# Designing a minibinder for a Desulfovibrionaceae protein

The binder covers a largely basic surface of its target, a predicted transcriptional regulator from Desulfovibrionaceae (possibly just one domain of it). That surface runs from a loop and short helix along the target's C-terminal helix, where arginines and lysines alternate with methionines and a tryptophan.

Target sequence: MDDFLKEALDIVKAQASVRVMAEDEIISMVRRLSSGIKVVSEGDCIQEEQAPTELQMDPRKSVKEKSITCLECGRTFKILTRKHLRSHGLDANEYREKWGLKKDTPLVCKSLQRERRNKMKDMKLWEKRRKS

Starting binder, 83 residues: QFIYTFEIDGIKITFPADKDNALEIAYKIIKELIENDPDVVDGVWKYSMKIMDSNKDMSDKNAKTLKKLMELADYYDKKYYYQ

Structure prediction before any mutation:
């Protein structure tokens, strides 16, 4: 009997018992783990926040301290996710190129950029303190 | 033996685990999630920080796994959002 397959199936069955995680979501996760096929959900990319009708700002000013404005729809986010850009038919590089942004322009608000650098610093300090 | 649950971007994942393997299993699942959907990187950061802040007495094995998890999040963050 293949103990590895049985253990993997037990893990999947235990995950299926979660009320919030539907059977279809678990099946999708198993398929991704088994085949490596990418699955992208398009449903959460579009929010009902009011957008300006057309581009009304310098694209280089779309990345602000606490928000970033999507130049395709005018909606504001903290991060321009891959899902959101895919709803416009773009990836991040295509978006940057279309709007004349630098190739390495972060598509995330400035405060969050700083926060993420601080998280790595916090991890290094935490690791250093554990050694004693 | 207990039931371990974690949440990434509103997706709750639950599995039977013990104190020695729960975080390692979570890491493997999260690695698959983020490789297929880098947009979960913020959720991975939130989960990692929660574990780091709430578990000052974790084993060296779990501490190493937590470090790998944070490095994974940092990698995808830089690749897709902050290069």

The binder has two strands and three helices. At the start, its helices 2 and 3 lie across the target from Ile79 and Arg82 at one end, through Arg116 and Lys119, to Trp126 and Arg130 at the other. All structures here are computed, and each change in binding is a model's prediction for the interface, with nothing measured.

Each trial makes one substitution in the parent sequence, meaning the best design so far.

## Strand 2 and the paired helices

What does Lys12Ile do in the binder's second strand? It ranks about level with the parent sequence. Neither the charged lysine nor the hydrophobic isoleucine holds a steady contact with the target, so although the pose shifts, the new side chain appears to have nothing to work with.

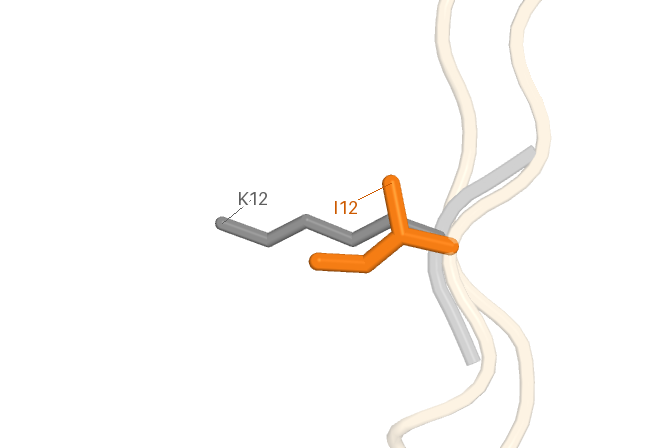
Lys12Ile, with the old binder laid onto the new pose and the old side chain gray, the new orange; target residues, blue in these close-ups, are too distant to be drawn here. Here and below, any dashes link polar atoms that lie close in one sampled model; a bond that most other predictions lack is treated as absent in the text.

How does Ala63Val fare in helix 3? The prediction is essentially unchanged. Alanine rests against the target's Trp126 and Arg130, and the branched valine also reaches Glu127. Helix 2 picks up some packing, but the backbone of binder Ser59 loses its hydrogen bond to Arg130. Gains and losses may simply cancel.

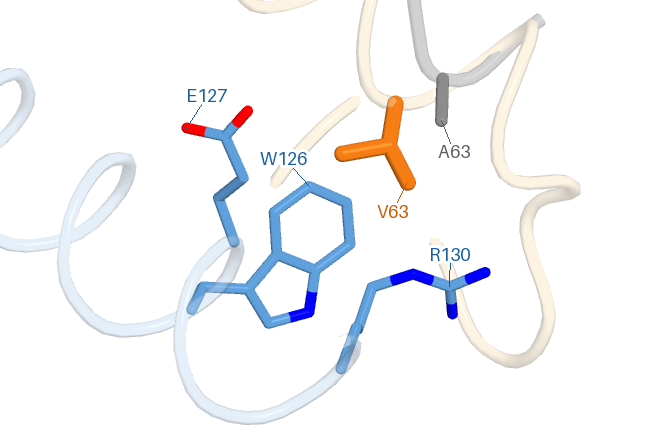
Ala63Val beside target Trp126, Glu127 and Arg130.

What follows from Trp45Glu in helix 2? This variant is a poorer predicted binder. Tryptophan spreads across the target's Arg116, Lys119 and Met120, while glutamate touches only Arg116, forming a salt bridge. Binder Lys67 also comes away from target Met123. Arginine and lysine have long hydrocarbon stems, and covering these and the methionine seems worth more than one added charge pair.

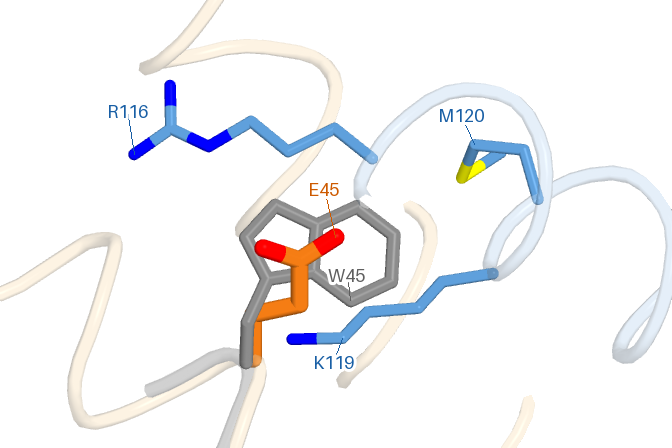
Trp45Glu with target Arg116, Lys119 and Met120.

Back in helix 3, does Ala63Lys change the ranking? It stays about the same. Lysine keeps the contact with target Trp126 but leaves the like-charged Arg130, which also loses its hydrogen bonds to the backbone of binder Met58 and Ser59. In the shifted pose, binder Asp53 pairs with target Lys119, perhaps making up the difference.

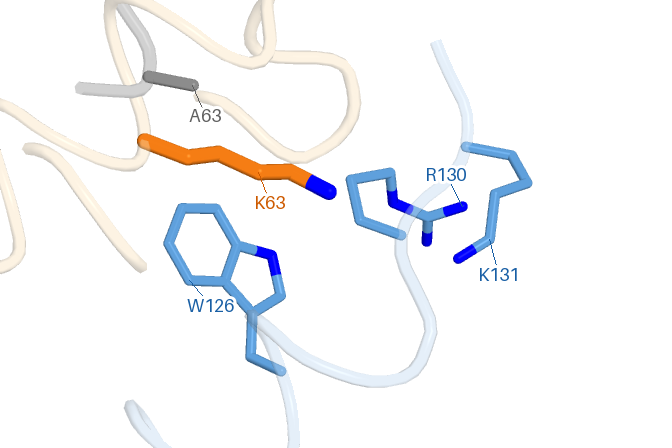
Ala63Lys near target Trp126, Arg130 and Lys131.

Further along that helix, what about Met70Asp? It comes out even in the prediction. Methionine packs against target Met123, whereas aspartate forms a salt bridge with Lys119. The pose adjusts so that binder Leu66 moves from Trp126 to Met123, and Ser48 hydrogen-bonds to Lys119. Trading packing for charge may be tolerable here because a neighbour takes over the vacated surface.

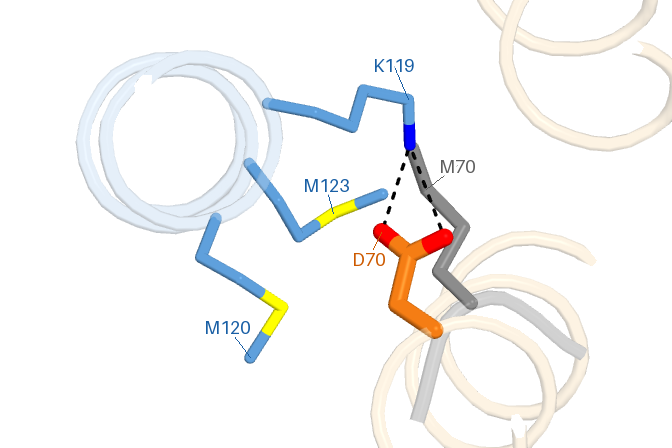
Met70Asp among target Lys119, Met120 and Met123.

## The strands and the end of helix 3

Does Ile13His matter in strand 2? It leaves the ranking much as it was. Isoleucine only grazes target Met29, and the more polar histidine has no lasting partner. The pose shifts and the binder's helices add contacts to target Ile79 and Lys119, without a net predicted benefit.

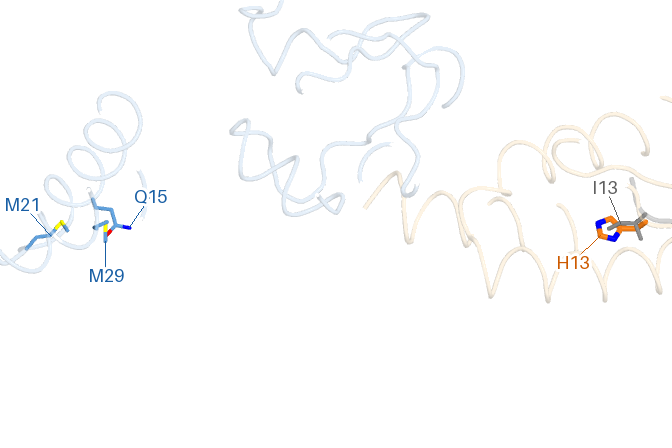
Ile13His with target Gln15, Met21 and Met29.

How does Ile11Lys, on the same strand, compare? It is neither a better nor a poorer predicted binder. Isoleucine has no consistent target contact, and lysine merely brushes Val40 in an altered pose. The new charge finds no partner, which may be why it counts for little.

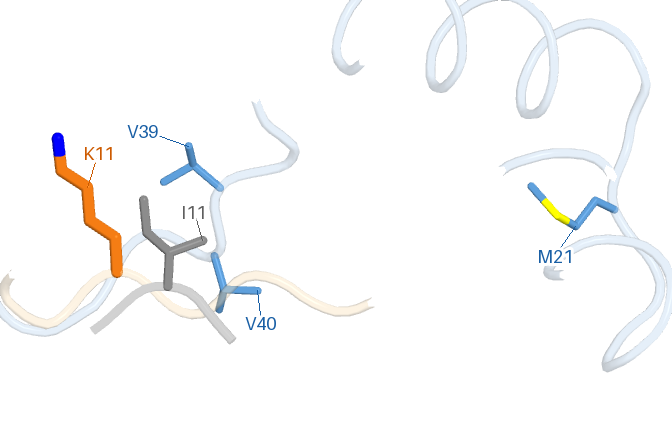
Ile11Lys near target Met21, Val39 and Val40.

What comes of Asp77Glu, late in helix 3? It ranks higher and becomes the parent sequence. Both acids form a salt bridge with target Arg116, though glutamate, one methylene longer, does so without aspartate's packing against it. The pose shifts and the binder's tail engages: Tyr81 packs against target Thr81, and the backbones of Tyr81 and Gln83 hydrogen-bond to target Arg96. The extra reach plausibly preserves the charge pair while letting the tail settle.

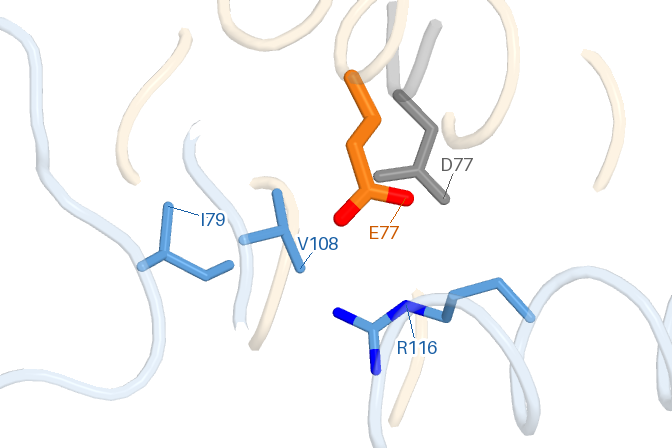
Asp77Glu with target Ile79, Val108 and Arg116.

With Glu77 in place, what does Ile11Val bring? The variant ties, roughly, with its parent sequence. Valine is one carbon smaller than isoleucine, and neither stays in touch with the target. Together with the lysine result, this suggests that position 11 contributes little in these poses.

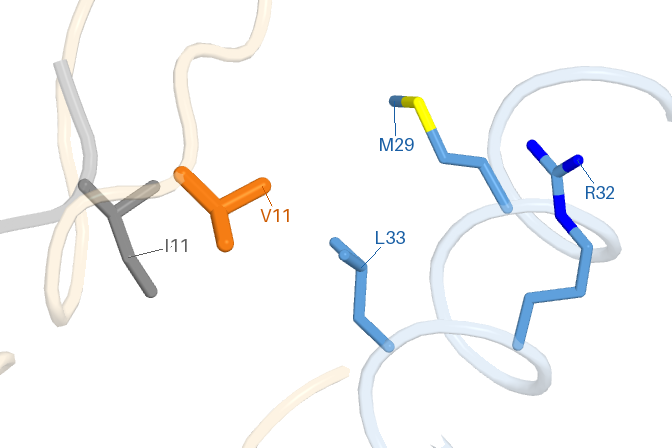
Ile11Val near target Met29, Arg32 and Leu33.

And Ile3Gln, in strand 1? Its rank hardly moves. Isoleucine has no stable contact here, and the polar glutamine just skims target Val20 as the pose changes. So light a touch probably offers little to gain or lose.

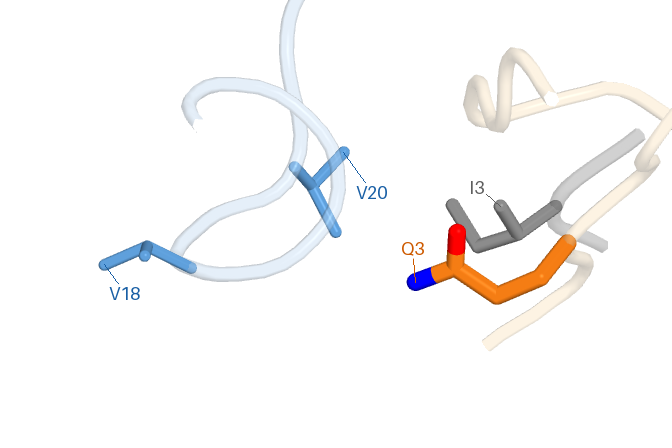
Ile3Gln beside target Val18 and Val20.

## Helix 2 and the start of helix 3

What happens with Val41Trp, early in helix 2? It comes out behind in the prediction. Valine scarcely reaches target Ile79, and tryptophan packs against it, but the pose shifts. Binder Asp39 loses its packing on Arg82 and its hydrogen bond to the Lys83 backbone. At target Arg116, binder Asp74 replaces Asp42 as a salt-bridge partner, and the like-charged Lys78 draws close. The bulky ring seems to win a local contact by unsettling its surroundings.

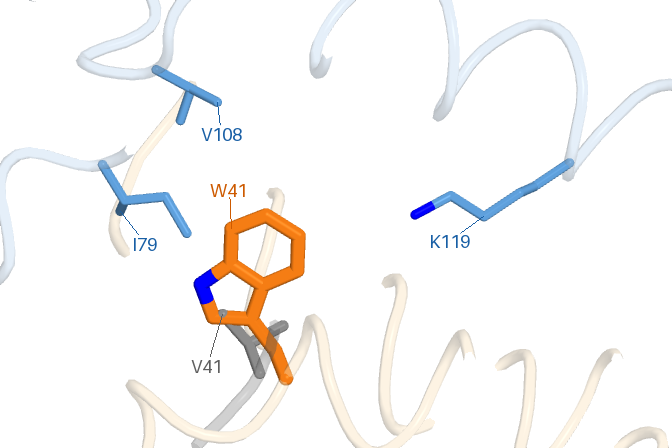
Val41Trp with target Ile79, Val108 and Lys119.

How does Ala63Leu do in helix 3? It ranks alongside the parent sequence. Leucine keeps alanine's contacts with target Trp126 and Arg130 and adds Met123. Binder Leu66 switches from Trp126 to Met123, and the Ser59 backbone loses Arg130. All three larger residues tried at position 63 give up that hydrogen bond, which may offset whatever they add.

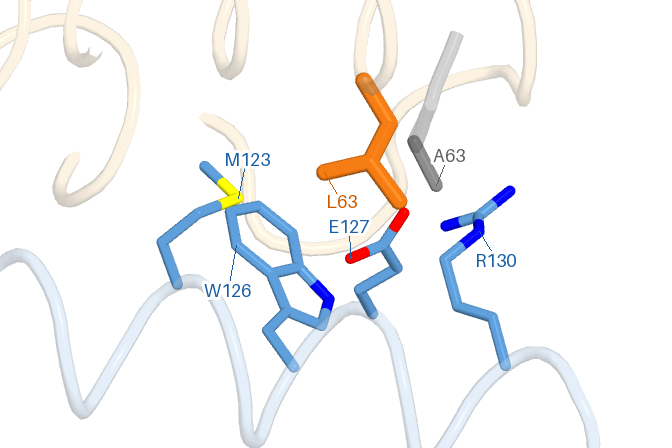
Ala63Leu against target Met123, Trp126, Glu127 and Arg130.

What is the effect of Met52Tyr, late in helix 2? The prediction shows no real difference. Methionine touches only target Trp126. In a shifted pose, tyrosine also packs on Lys119 and Met123 and hydrogen-bonds to the backbone of Asp122. The contacts alone do not explain why this wider footprint earns nothing.

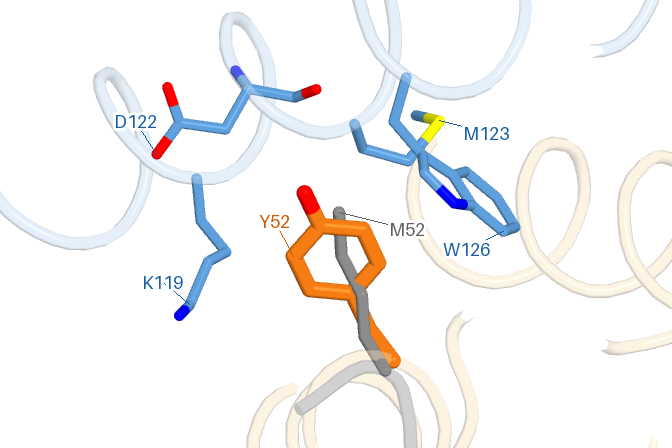
Met52Tyr with target Lys119, Asp122, Met123 and Trp126.

Where does Asp42Leu, in the same helix, land? It is about on a par with the parent sequence. By now aspartate both packs on target Ile79 and pairs with Arg116, and leucine keeps only the packing. As the pose shifts, binder Trp45 leaves Arg116, but Asp74 forms a salt bridge with it and Tyr82 packs against it. The arginine apparently accepts other partners.

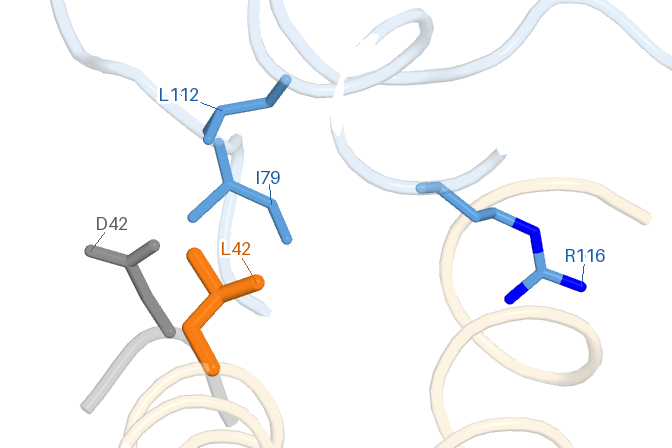
Asp42Leu near target Ile79, Leu112 and Arg116.

What does the model make of Met52Phe? It is a better predicted binder and takes over as the parent sequence. Phenylalanine extends methionine's contact with target Trp126 to Lys119, Asp122 and Met123. Binder Leu66 lets go of Trp126, while Ile3 gains target Val20. Since tyrosine covers similar ground without a gain, a ring alone is evidently insufficient. Phenylalanine may fit because it has no hydroxyl to accommodate, and it needs no shift in pose.

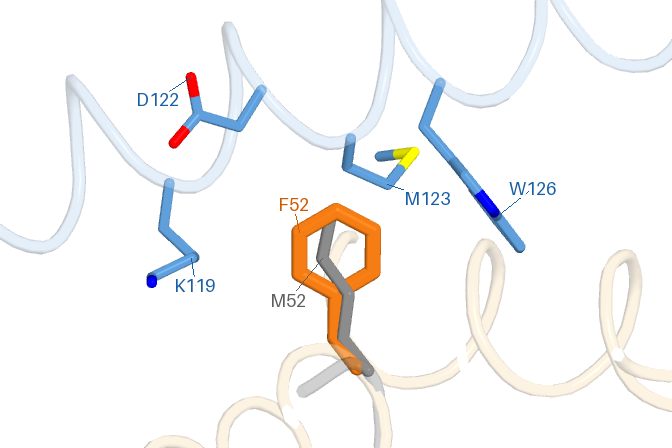
Met52Phe with target Lys119, Asp122, Met123 and Trp126.

One helical turn earlier, how does Met49Arg perform? It ranks far lower. Methionine packs against target Lys119, and arginine does too while adding a salt bridge to Glu115. Elsewhere, packing on target Val108 passes from binder Glu77 to Tyr82. These contacts do not account for so large a drop, though a positive charge beside the target's Lys119 and Arg116 is a plausible cost.

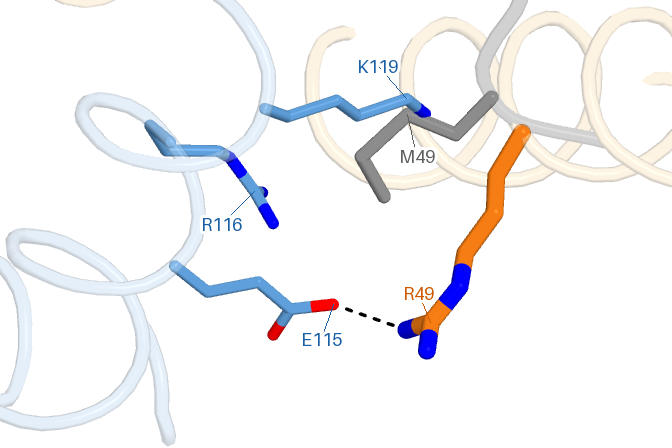
Met49Arg among target Glu115, Arg116 and Lys119.

## The whole interface

The best design carries Met52Phe + Asp77Glu. It ranks far higher than the starting binder, and its interface is predicted with confidence.

Its sequence: QFIYTFEIDGIKITFPADKDNALEIAYKIIKELIENDPDVVDGVWKYSMKIFDSNKDMSDKNAKTLKKLMELADYYEKKYYYQ

This model also shows a second, mostly hydrophobic patch, where the binder's strands and helix 1 meet target Leu5, Leu9, Val20, Ile26 and Ile27. Binder positions 3, 11 and 13 take part, although they had little or no contact when substituted, so their tolerance may not carry over.

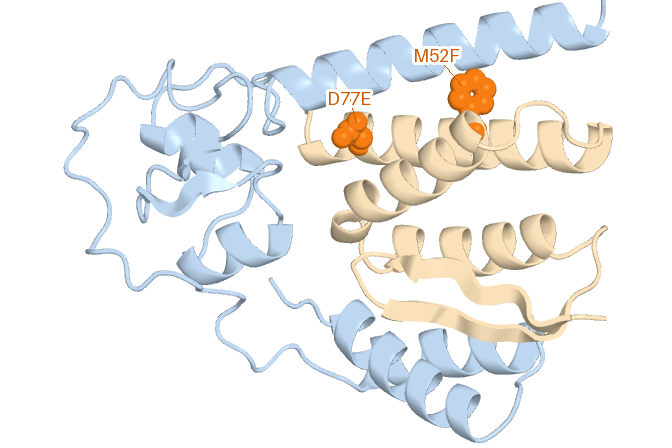
The final complex, with the target pale blue, the binder pale orange and the side chains that differ from the start as orange spheres.

## What this target wants

The predictions favor hydrophobic cover along the target's C-terminal helix. That means tryptophan at binder position 45, over Arg116 and Met120, uncharged methionine at 49, against Lys119, and phenylalanine at 52, spanning Lys119 to Trp126. Tyrosine at 52 does no better than methionine.

They also favor well-placed acids. Glutamate is preferred to aspartate at 77, pairing with target Arg116 while the binder's tail reaches Arg96. Binder Asp39, at target Arg82 and Lys83, and Asp60, at Arg130, persist from start to finish, though neither is tested directly. Positions 42, 63 and 70 accept the alternatives tried without improving.

The changes to avoid, by these predictions, are a bulky tryptophan at 41, glutamate in place of the ring at 45 and, above all, arginine at 49. Each makes a new contact and still ranks lower, so an added salt bridge or packing contact needs weighing against what it displaces and the charges around it.